Mutating a minibinder against ribosomal protein L7/L12

Target, bacterial 50S ribosomal protein L7/L12: MSTVDLIINHITNQTMTYKMLREFTPFSLSEIKYRIEKNEPVMSVNDLKLDELKKIREVINRLNNLGTKVIVKDVTGEITLEVLNNMIASYEGIAEDTEEIDELMFSDED

Starting binder: SMSLAELIERLREVEGEYLSEEQLADLEALKEIAKHSRLPEERQRAREVYREVLITQMKIGIKSGNDEVYARAKRELVEFAEENR

Here is the predicted structure of the unmutated complex.
């Protein structure tokens, strides 16, 4: 399984950053501290799941607003938020392209 | 003549990769259940999984830059939807 990973590079607004990470992840404070110290991901999502990609993007935006510096990685290495946005847009395009198909597949009288 | 549960399990074992020839045959068997099972709940579940597998293949095609994988998966969805009328 390929993932998009979020790594904390430099923490700012420490109390608010930890609070936010605890809201969006199942990790304890001690687990989050460990992952930051070891440069391990604080969040990882399946790169084929549109709703999970949108979730990690929201977390990234919130961290940036707190001034916390992050690194985002996928299977190819470090990526920008623009690359993540392009992944999301591509998958949203599939959902749009298949909207009429869904109507036909699931609206019949079985 | 594999059961719906067996087909679903086999098609979900390889996530994030192209379908093998064996999985393509499994997908065709799933399509047949989606169209012809006497049980409405079986037809519905088979359609849901069939769609899910093909959408995943479209995403894999985009991720890998493989236009043929994308186009094939989309074509199969369109054809199924039109036959389901």
């Amino acid at each position: 399984m390929s993932t998009v990973d979020l790594i904390i590079n430099h923490i700012t607004n420490q109390t608010m950053t930890y609070k936010m990470l605890r809201e969006f992840t199942p990790f304890s404070l001690s687990e989050i501290k460990y992952r930051i110290e070891k440069n391990e991901p604080v969040m990882s999502v399946n790169d084929l799941k549109l709703d999970e990609l949108k979730k990690i993007r929201e977390v990234i935006n919130r961290l940036n607003n707190l001034g916390t510096k992050v690194i985002v990685k996928d299977v190819t290495g470090e990526i920008t938020l623009e690359v993540l946005n392009n992944m999301i847009a591509s998958y949203e395009g599939i959902a749009e392209d298949t909207e009429e198909i869904d109507e036909l597949m699931f609206s019949d009288e079985d | 003549s594999m059961s719906l549960a067996e087909l679903i399990e086999r098609l979900r074992e390889v996530e994030g990769e192209y379908l093998s020839e064996e999985q393509l045959a499994d997908l065709e068997a799933l399509k047949e259940i989606a169209k012809h099972s006497r049980l409405p709940e079986e037809r519905q579940r088979a359609r849901e999984v069939y769609r899910e597998v093909l959408i995943t293949q479209m995403k894999i095609g985009i991720k890998s830059g493989n236009d043929e994988v994308y186009a094939r998966a989309k074509r199969e969805l369109v054809e199924f939807a039109e036959e389901n009328r």

The structures and binding effects described here are plausible, but all are computed rather than measured.

1. Q: Binder Val78, in helix 4, rests against target Ile101. Assume threonine is put in place of Val78. Is binding predicted to drop? A: No, it is predicted to stay level. Threonine only grazes Ile101, suggesting that close packing here is dispensable. Only improvements are carried forward, so the starting binder remains the best design so far.

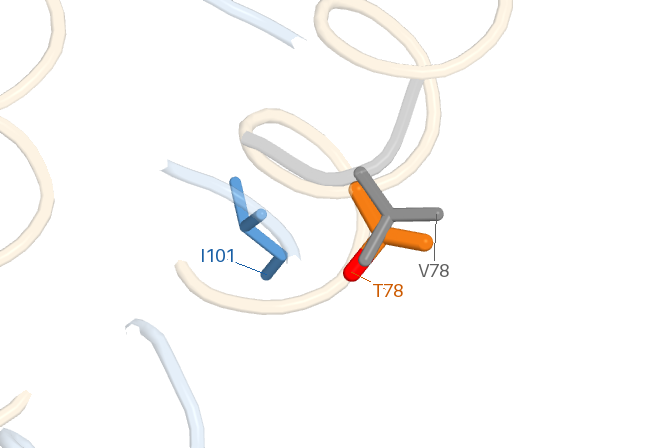
Threonine (orange) in place of binder Val78 (gray), with target Ile101 (blue). Here and below, any dashes link polar atoms that lie close in one sampled model; the discussion ignores those that don't recur across predictions.

2. Q: Binder Lys63, in helix 3, hydrogen-bonds to target Ser2 and forms a salt bridge with Asp47, while Val78 meets target Ile101. Compare a candidate carrying asparagine in place of Lys63 and arginine in place of Val78 with the best design so far: which is predicted to bind more tightly? A: Neither; they look equivalent. Asn63 hydrogen-bonds to target Tyr91 and Arg78 still meets Ile101, perhaps offsetting the contacts lost.

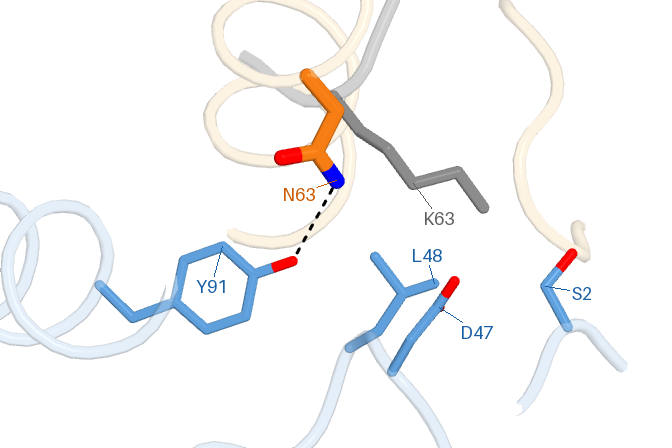
Asparagine in place of Lys63, with target Ser2, Asp47, Leu48 and Tyr91.

3. Q: Binder Ile55, in helix 3, grazes target Ile94 and Thr98; Ala81, in helix 4, nestles against target Ile101 and Leu104. True or false: asparagine in place of Ile55 with glutamate in place of Ala81 strengthens predicted binding. A: False; predicted binding is far weaker. No reliable bound arrangement emerges. A charge beside hydrophobic residues may be costly, though either mutation could be responsible.

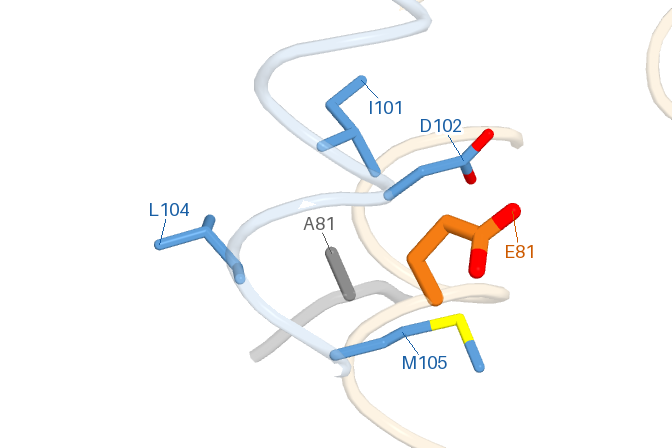
Glutamate in place of Ala81, with target Ile101, Asp102, Leu104 and Met105.

4. Q: In binder helix 3, Glu48 lies against target Phe106, and Ile62 against target Ser90 and Ile94. What would you expect from lysine in place of Glu48 and valine in place of Ile62? A: Expect stronger binding, probably; this becomes the best design so far, and both mutations carry forward. Lys48 keeps the Phe106 contact, Val62 only brushes its neighbours, and binder Lys63 gains packing against target Asp47. Lysine may suit this acidic stretch of the target, but neither mutation is tested alone.

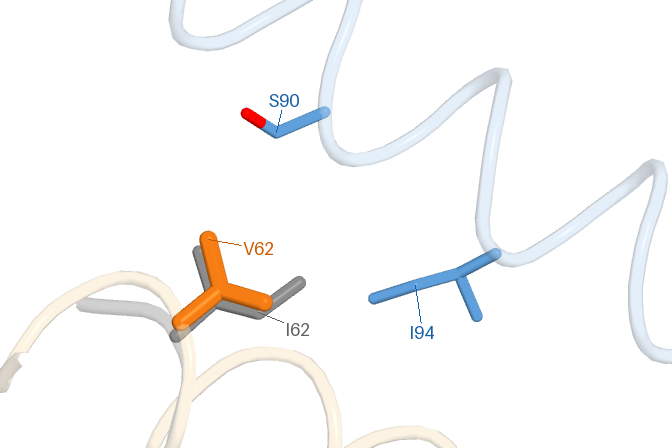
Valine in place of Ile62, with target Ser90 and Ile94.

5. Q: Binder Asn84, in helix 4, hydrogen-bonds to the target backbone at Leu104 and Met105. Explain whether lysine in place of Asn84 gains or loses affinity. A: Neither; predicted affinity is conserved. Lysine leans on target Asp108 instead, so the backbone bonds seem replaceable.

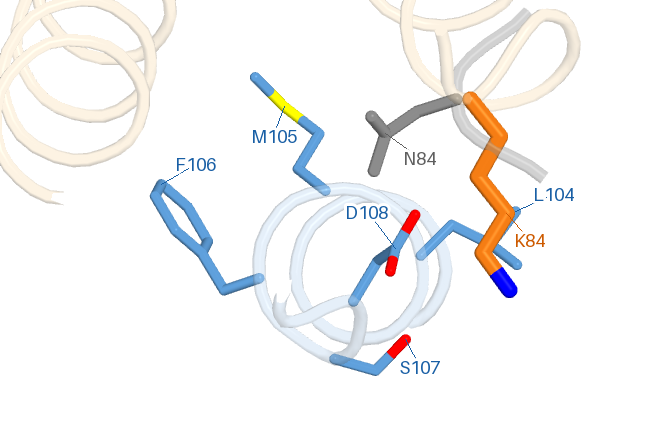
Lysine in place of Asn84, with target Leu104, Met105 and Asp108.

6. Q: Binder Pro40, in helix 3, has no lasting contact with the target. Assume glutamate is put in place of Pro40. Is binding predicted to drop? A: No, it is predicted to hold steady. Glutamate finds no partner either, which probably explains the tolerance.

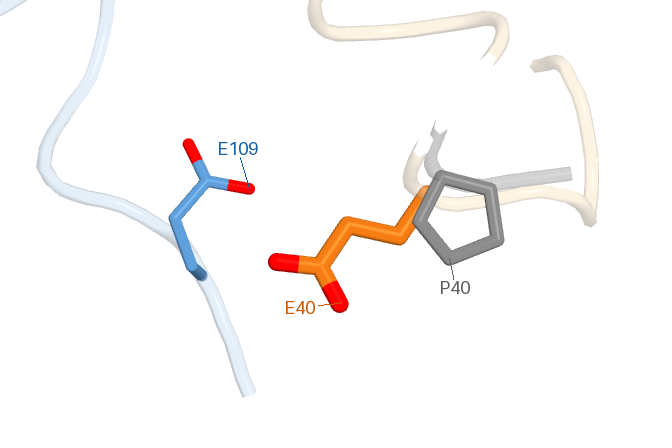
Glutamate in place of Pro40, with target Glu109.

7. Q: Binder Ala81 fits against target Ile101 and Leu104. Which is predicted to bind more tightly, a candidate with glutamine in place of Ala81 or the best design so far? A: The best design so far. Glutamine keeps only Ile101, while binder Arg47 loses contacts with target Met105 and Phe106, and binder Leu77 loses Met105. The longer side chain may push the target helix away.

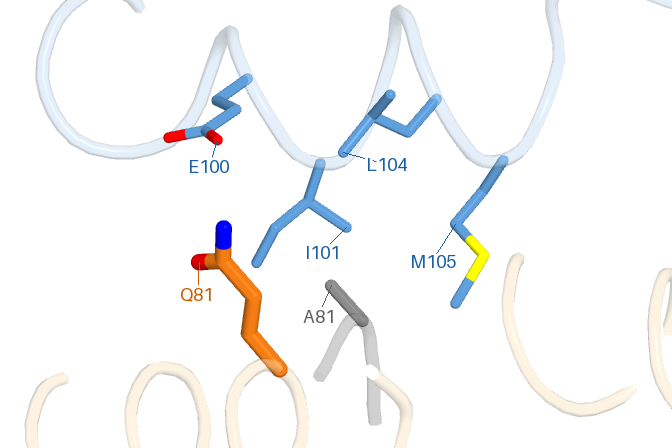
Glutamine in place of Ala81, with target Ile101, Leu104 and Met105.

8. Q: True or false: glycine in place of binder Pro40, which lacks a regular target partner, strengthens binding. A: False; predicted binding is essentially unchanged. Glycine also makes no lasting contact, and its extra backbone flexibility appears harmless here.

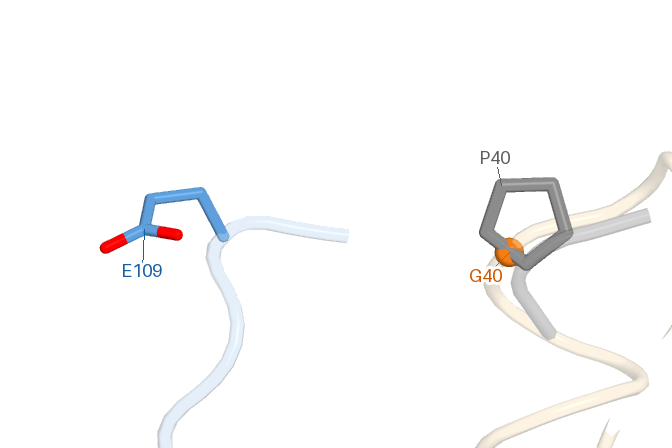
Glycine in place of Pro40, with target Glu109.

9. Q: In binder helix 3, Thr56 grazes target Leu48, while Lys59 hydrogen-bonds to that residue's backbone and lies against target Leu48, Tyr91 and Ile94. What would you expect from tyrosine in place of Thr56 and phenylalanine in place of Lys59? A: Expect much weaker binding. Tyr56 touches and hydrogen-bonds to target Lys49; Phe59 keeps the packing but cannot donate the backbone bond. That loss, or crowding by two rings, may be the cause.

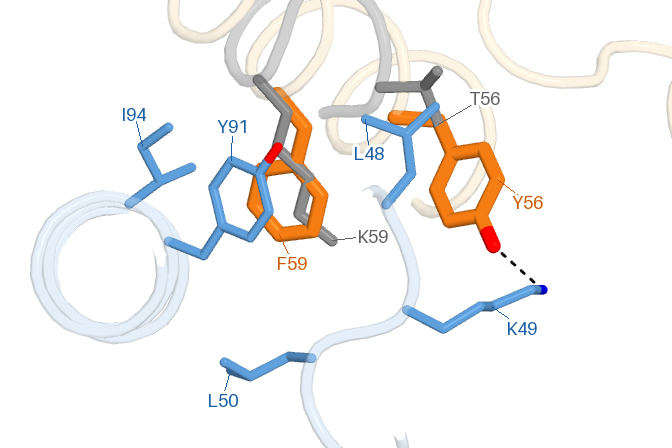
Phenylalanine in place of Lys59 and tyrosine in place of Thr56, with target Leu48, Lys49, Tyr91 and Ile94.

10. Q: Glu15, in a binder loop, hydrogen-bonds to target Asn46. Explain whether arginine in place of Glu15 gains or loses affinity. A: Neither; modelled affinity holds. Arginine merely brushes target Leu48, suggesting that the Asn46 bond contributes little.

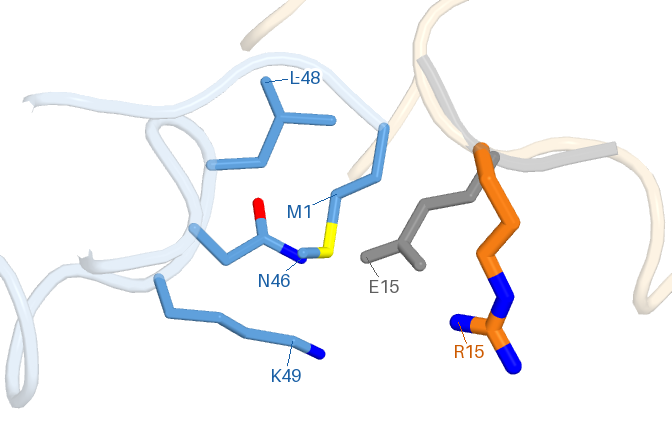
Arginine in place of Glu15, with target Asn46 and Leu48.

11. Q: Assume asparagine is put in place of binder Ala81, which touches target Ile101 and Leu104. Is binding predicted to drop? A: Yes, it is predicted to drop. Asparagine keeps both contacts and adds packing and a backbone hydrogen bond with target Met105, yet binder Arg47 again loses contacts with target Met105 and Phe106. As with glutamine, a larger polar group seems to disturb the surrounding fit.

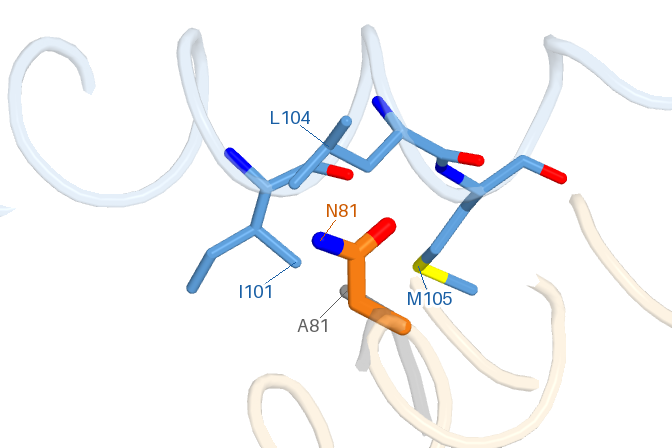
Asparagine in place of Ala81, with target Ile101, Leu104 and Met105.

12. Q: The binder's terminal Arg85 leans on target Leu104. Compare glutamate in place of Arg85 with the best design so far: which is predicted to bind more tightly? A: Neither; they come out alike. Glutamate has no settled partner, so this peripheral contact looks optional.

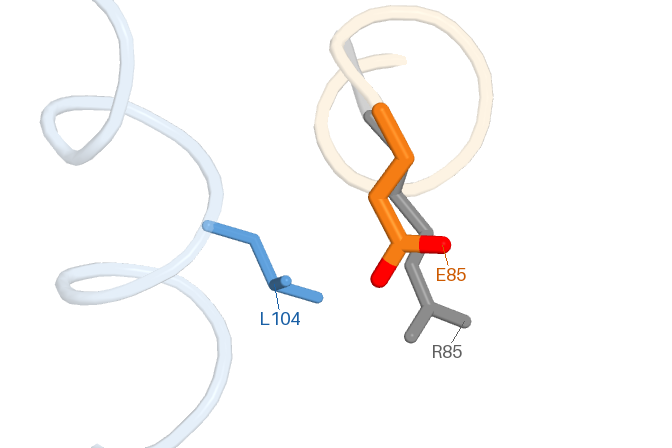
Glutamate in place of Arg85, with target Leu104.

13. Q: In the best design so far, Ile55 sits against target Thr98. True or false: arginine in place of Ile55 strengthens binding. A: False; predicted binding weakens. Arginine hydrogen-bonds to Thr98 and forms a salt bridge with target Asp102, so its contacts do not explain the decline. It may compete with binder Arg51 for that aspartate.

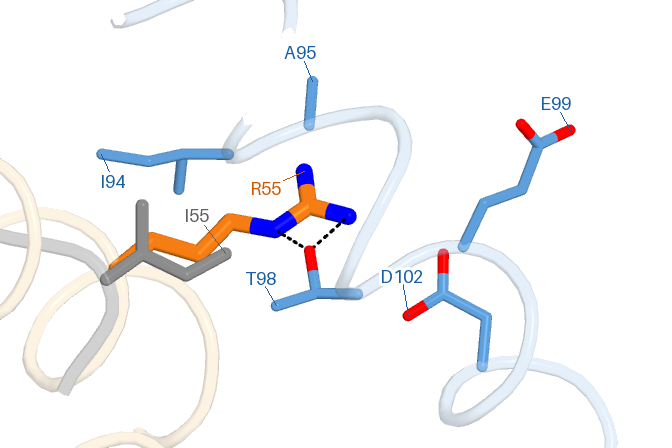
Arginine in place of Ile55, with target Ile94, Thr98 and Asp102.

14. Q: Binder Lys63 engages target Ser2 and Asp47, and binder Ala81 meets target Ile101 and Leu104. What would you expect from glycine in place of Lys63 and glutamate in place of Ala81? A: Expect far weaker binding. The complex cannot be modelled with confidence. Glutamate is suspect, given the other results at position 81, but glycine also removes contacts and may loosen helix 3.

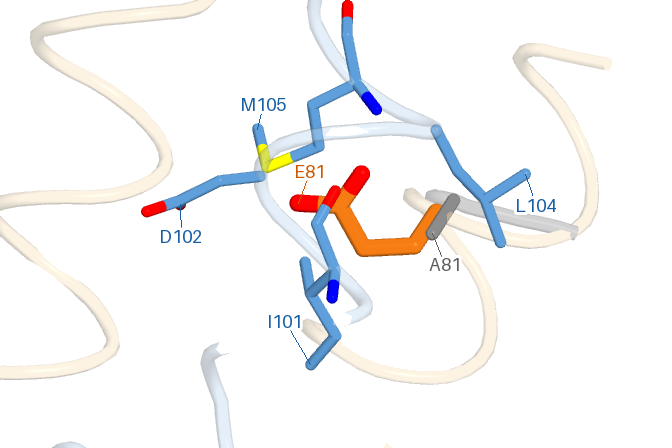
Glutamate in place of Ala81, overlaid on the earlier design's pose, with target Ile101, Leu104 and Met105.

15. Q: Binder Glu15 bonds to target Asn46, and binder Asn84 to the backbone of target Leu104 and Met105. Explain whether aspartate in place of Glu15 with isoleucine in place of Asn84 gains or loses affinity. A: Neither; computed affinity is about the same. Asp15 touches target Met1 and Ile84 touches Met105, again suggesting that the original hydrogen bonds are expendable.

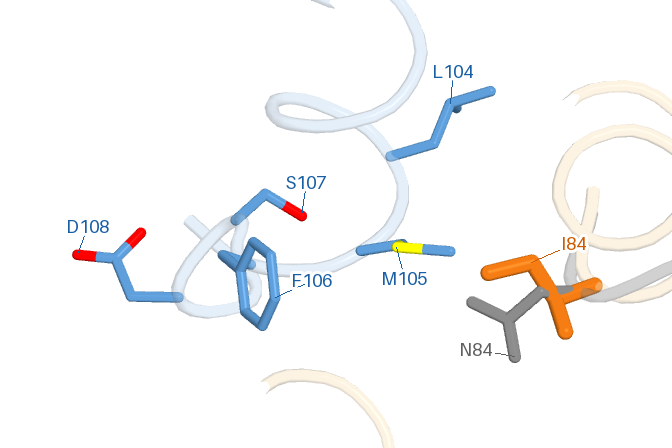
Isoleucine in place of Asn84, with target Leu104 and Met105.

16. Q: Binder Arg51, in helix 3, forms a salt bridge with target Asp102 and lies along Met105 and Phe106. Binder Lys59 bonds to the backbone of target Leu48, beside Tyr91 and Ile94. Assume lysine in place of Arg51 and tryptophan in place of Lys59. Is binding predicted to drop? A: Yes, a drop is predicted. Lys51 keeps the salt bridge but loses Met105. Trp59 adds target Met87 and Ser90 and bonds to the Asp47 backbone instead, while binder Lys63 loses target Ser2. Either reduced packing at 51 or bulk at 59 could be responsible.

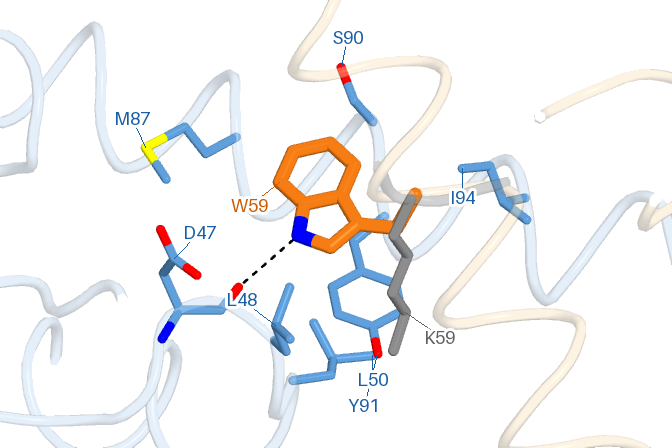
Tryptophan in place of Lys59, with target Asp47, Leu48, Met87, Ser90, Tyr91 and Ile94.

17. Q: Binder Arg51 contacts target Asp102, Met105 and Phe106. Which is predicted to bind more tightly, a candidate with histidine in place of Arg51 or the best design so far? A: Neither; they look equivalent. Histidine touches all three and hydrogen-bonds to Asp102, which apparently makes up for the salt bridge.

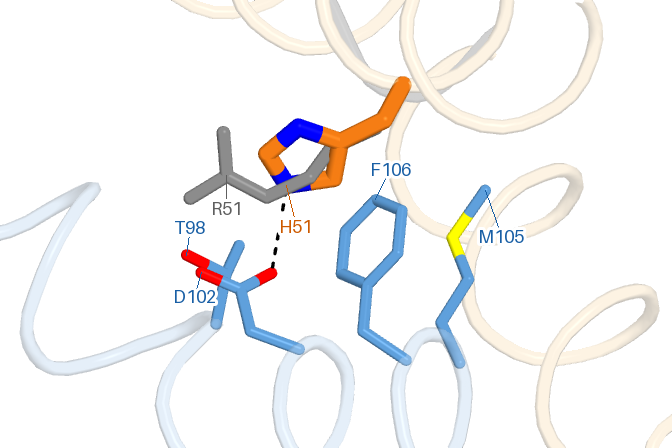
Histidine in place of Arg51, with target Asp102, Met105 and Phe106.

18. Q: In binder helix 3, Arg47 bonds to the backbone of target Met105, lies against Met105 and Phe106, and pairs with Asp108; binder Lys48 also touches Phe106. True or false: proline in place of Arg47 with valine in place of Lys48 strengthens binding. A: False; predicted binding hardly changes. Neither new residue keeps a lasting contact, and the contacts do not explain why so much loss is tolerated.

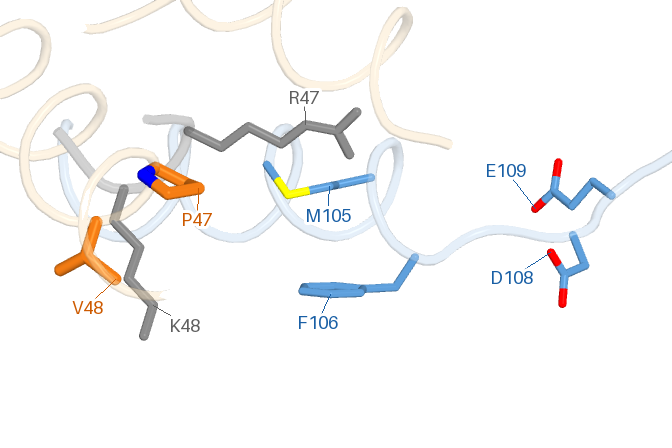
Proline in place of Arg47 and valine in place of Lys48, with target Met105, Phe106 and Asp108.

19. Q: Binder Met58, in helix 3, rests on target Ile94 and Thr98. What would you expect from glutamine in place of Met58? A: Expect stronger binding, probably; the mutation is kept. Glutamine retains only Ile94, but binder Val62 settles against target Ser90 and Tyr91, and binder Lys63 against target Leu48. Although a few other contacts disappear, this end of the helix may seat better.

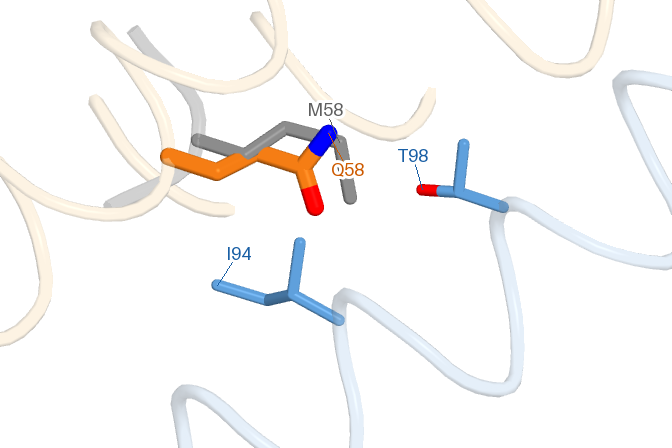
Glutamine in place of Met58, with target Ile94 and Thr98.

The best design overall has lysine in place of Glu48, glutamine in place of Met58 and valine in place of Ile62, and is predicted to bind far better than the starting binder.

Final sequence: SMSLAELIERLREVEGEYLSEEQLADLEALKEIAKHSRLPEERQRARKVYREVLITQQKIGVKSGNDEVYARAKRELVEFAEENR

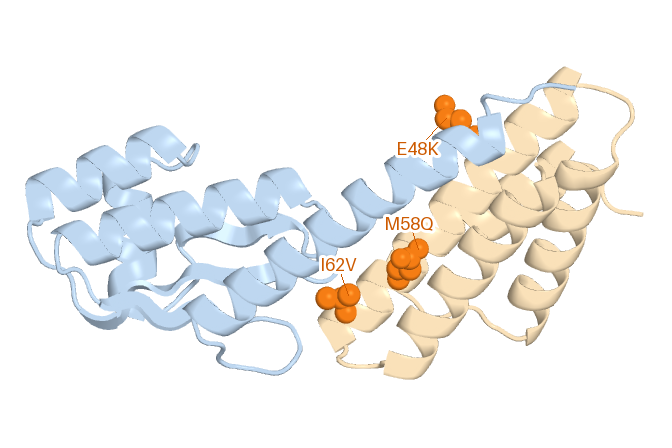
The final complex, with the target pale blue, the binder pale orange and the mutated side chains as orange spheres.

The predictions favor a binder whose helices 3 and 4 cover target Tyr91, Ile94, Ile101, Leu104, Met105 and Phe106, with basic side chains meeting nearby aspartates. The clearest preference is for small alanine at binder position 81. Position 55 does better with isoleucine than arginine, 58 does better with glutamine than methionine, and 51 accepts arginine or histidine, each combining packing with a polar link to target Asp102. Binder Lys48 and Val62 are favored as a pair. Binder Tyr70, Leu77 and Phe80 supply hydrophobic contacts, and Arg43 and Lys74 salt bridges, though none is tested.

Binder positions 15, 40, 78, 84 and 85 tolerate the changes tried. The predictions argue against larger polar or charged residues at 81 and, less certainly because those mutations come in pairs, against aromatic rings in place of Lys59. Extra contacts alone do not ensure better predicted binding.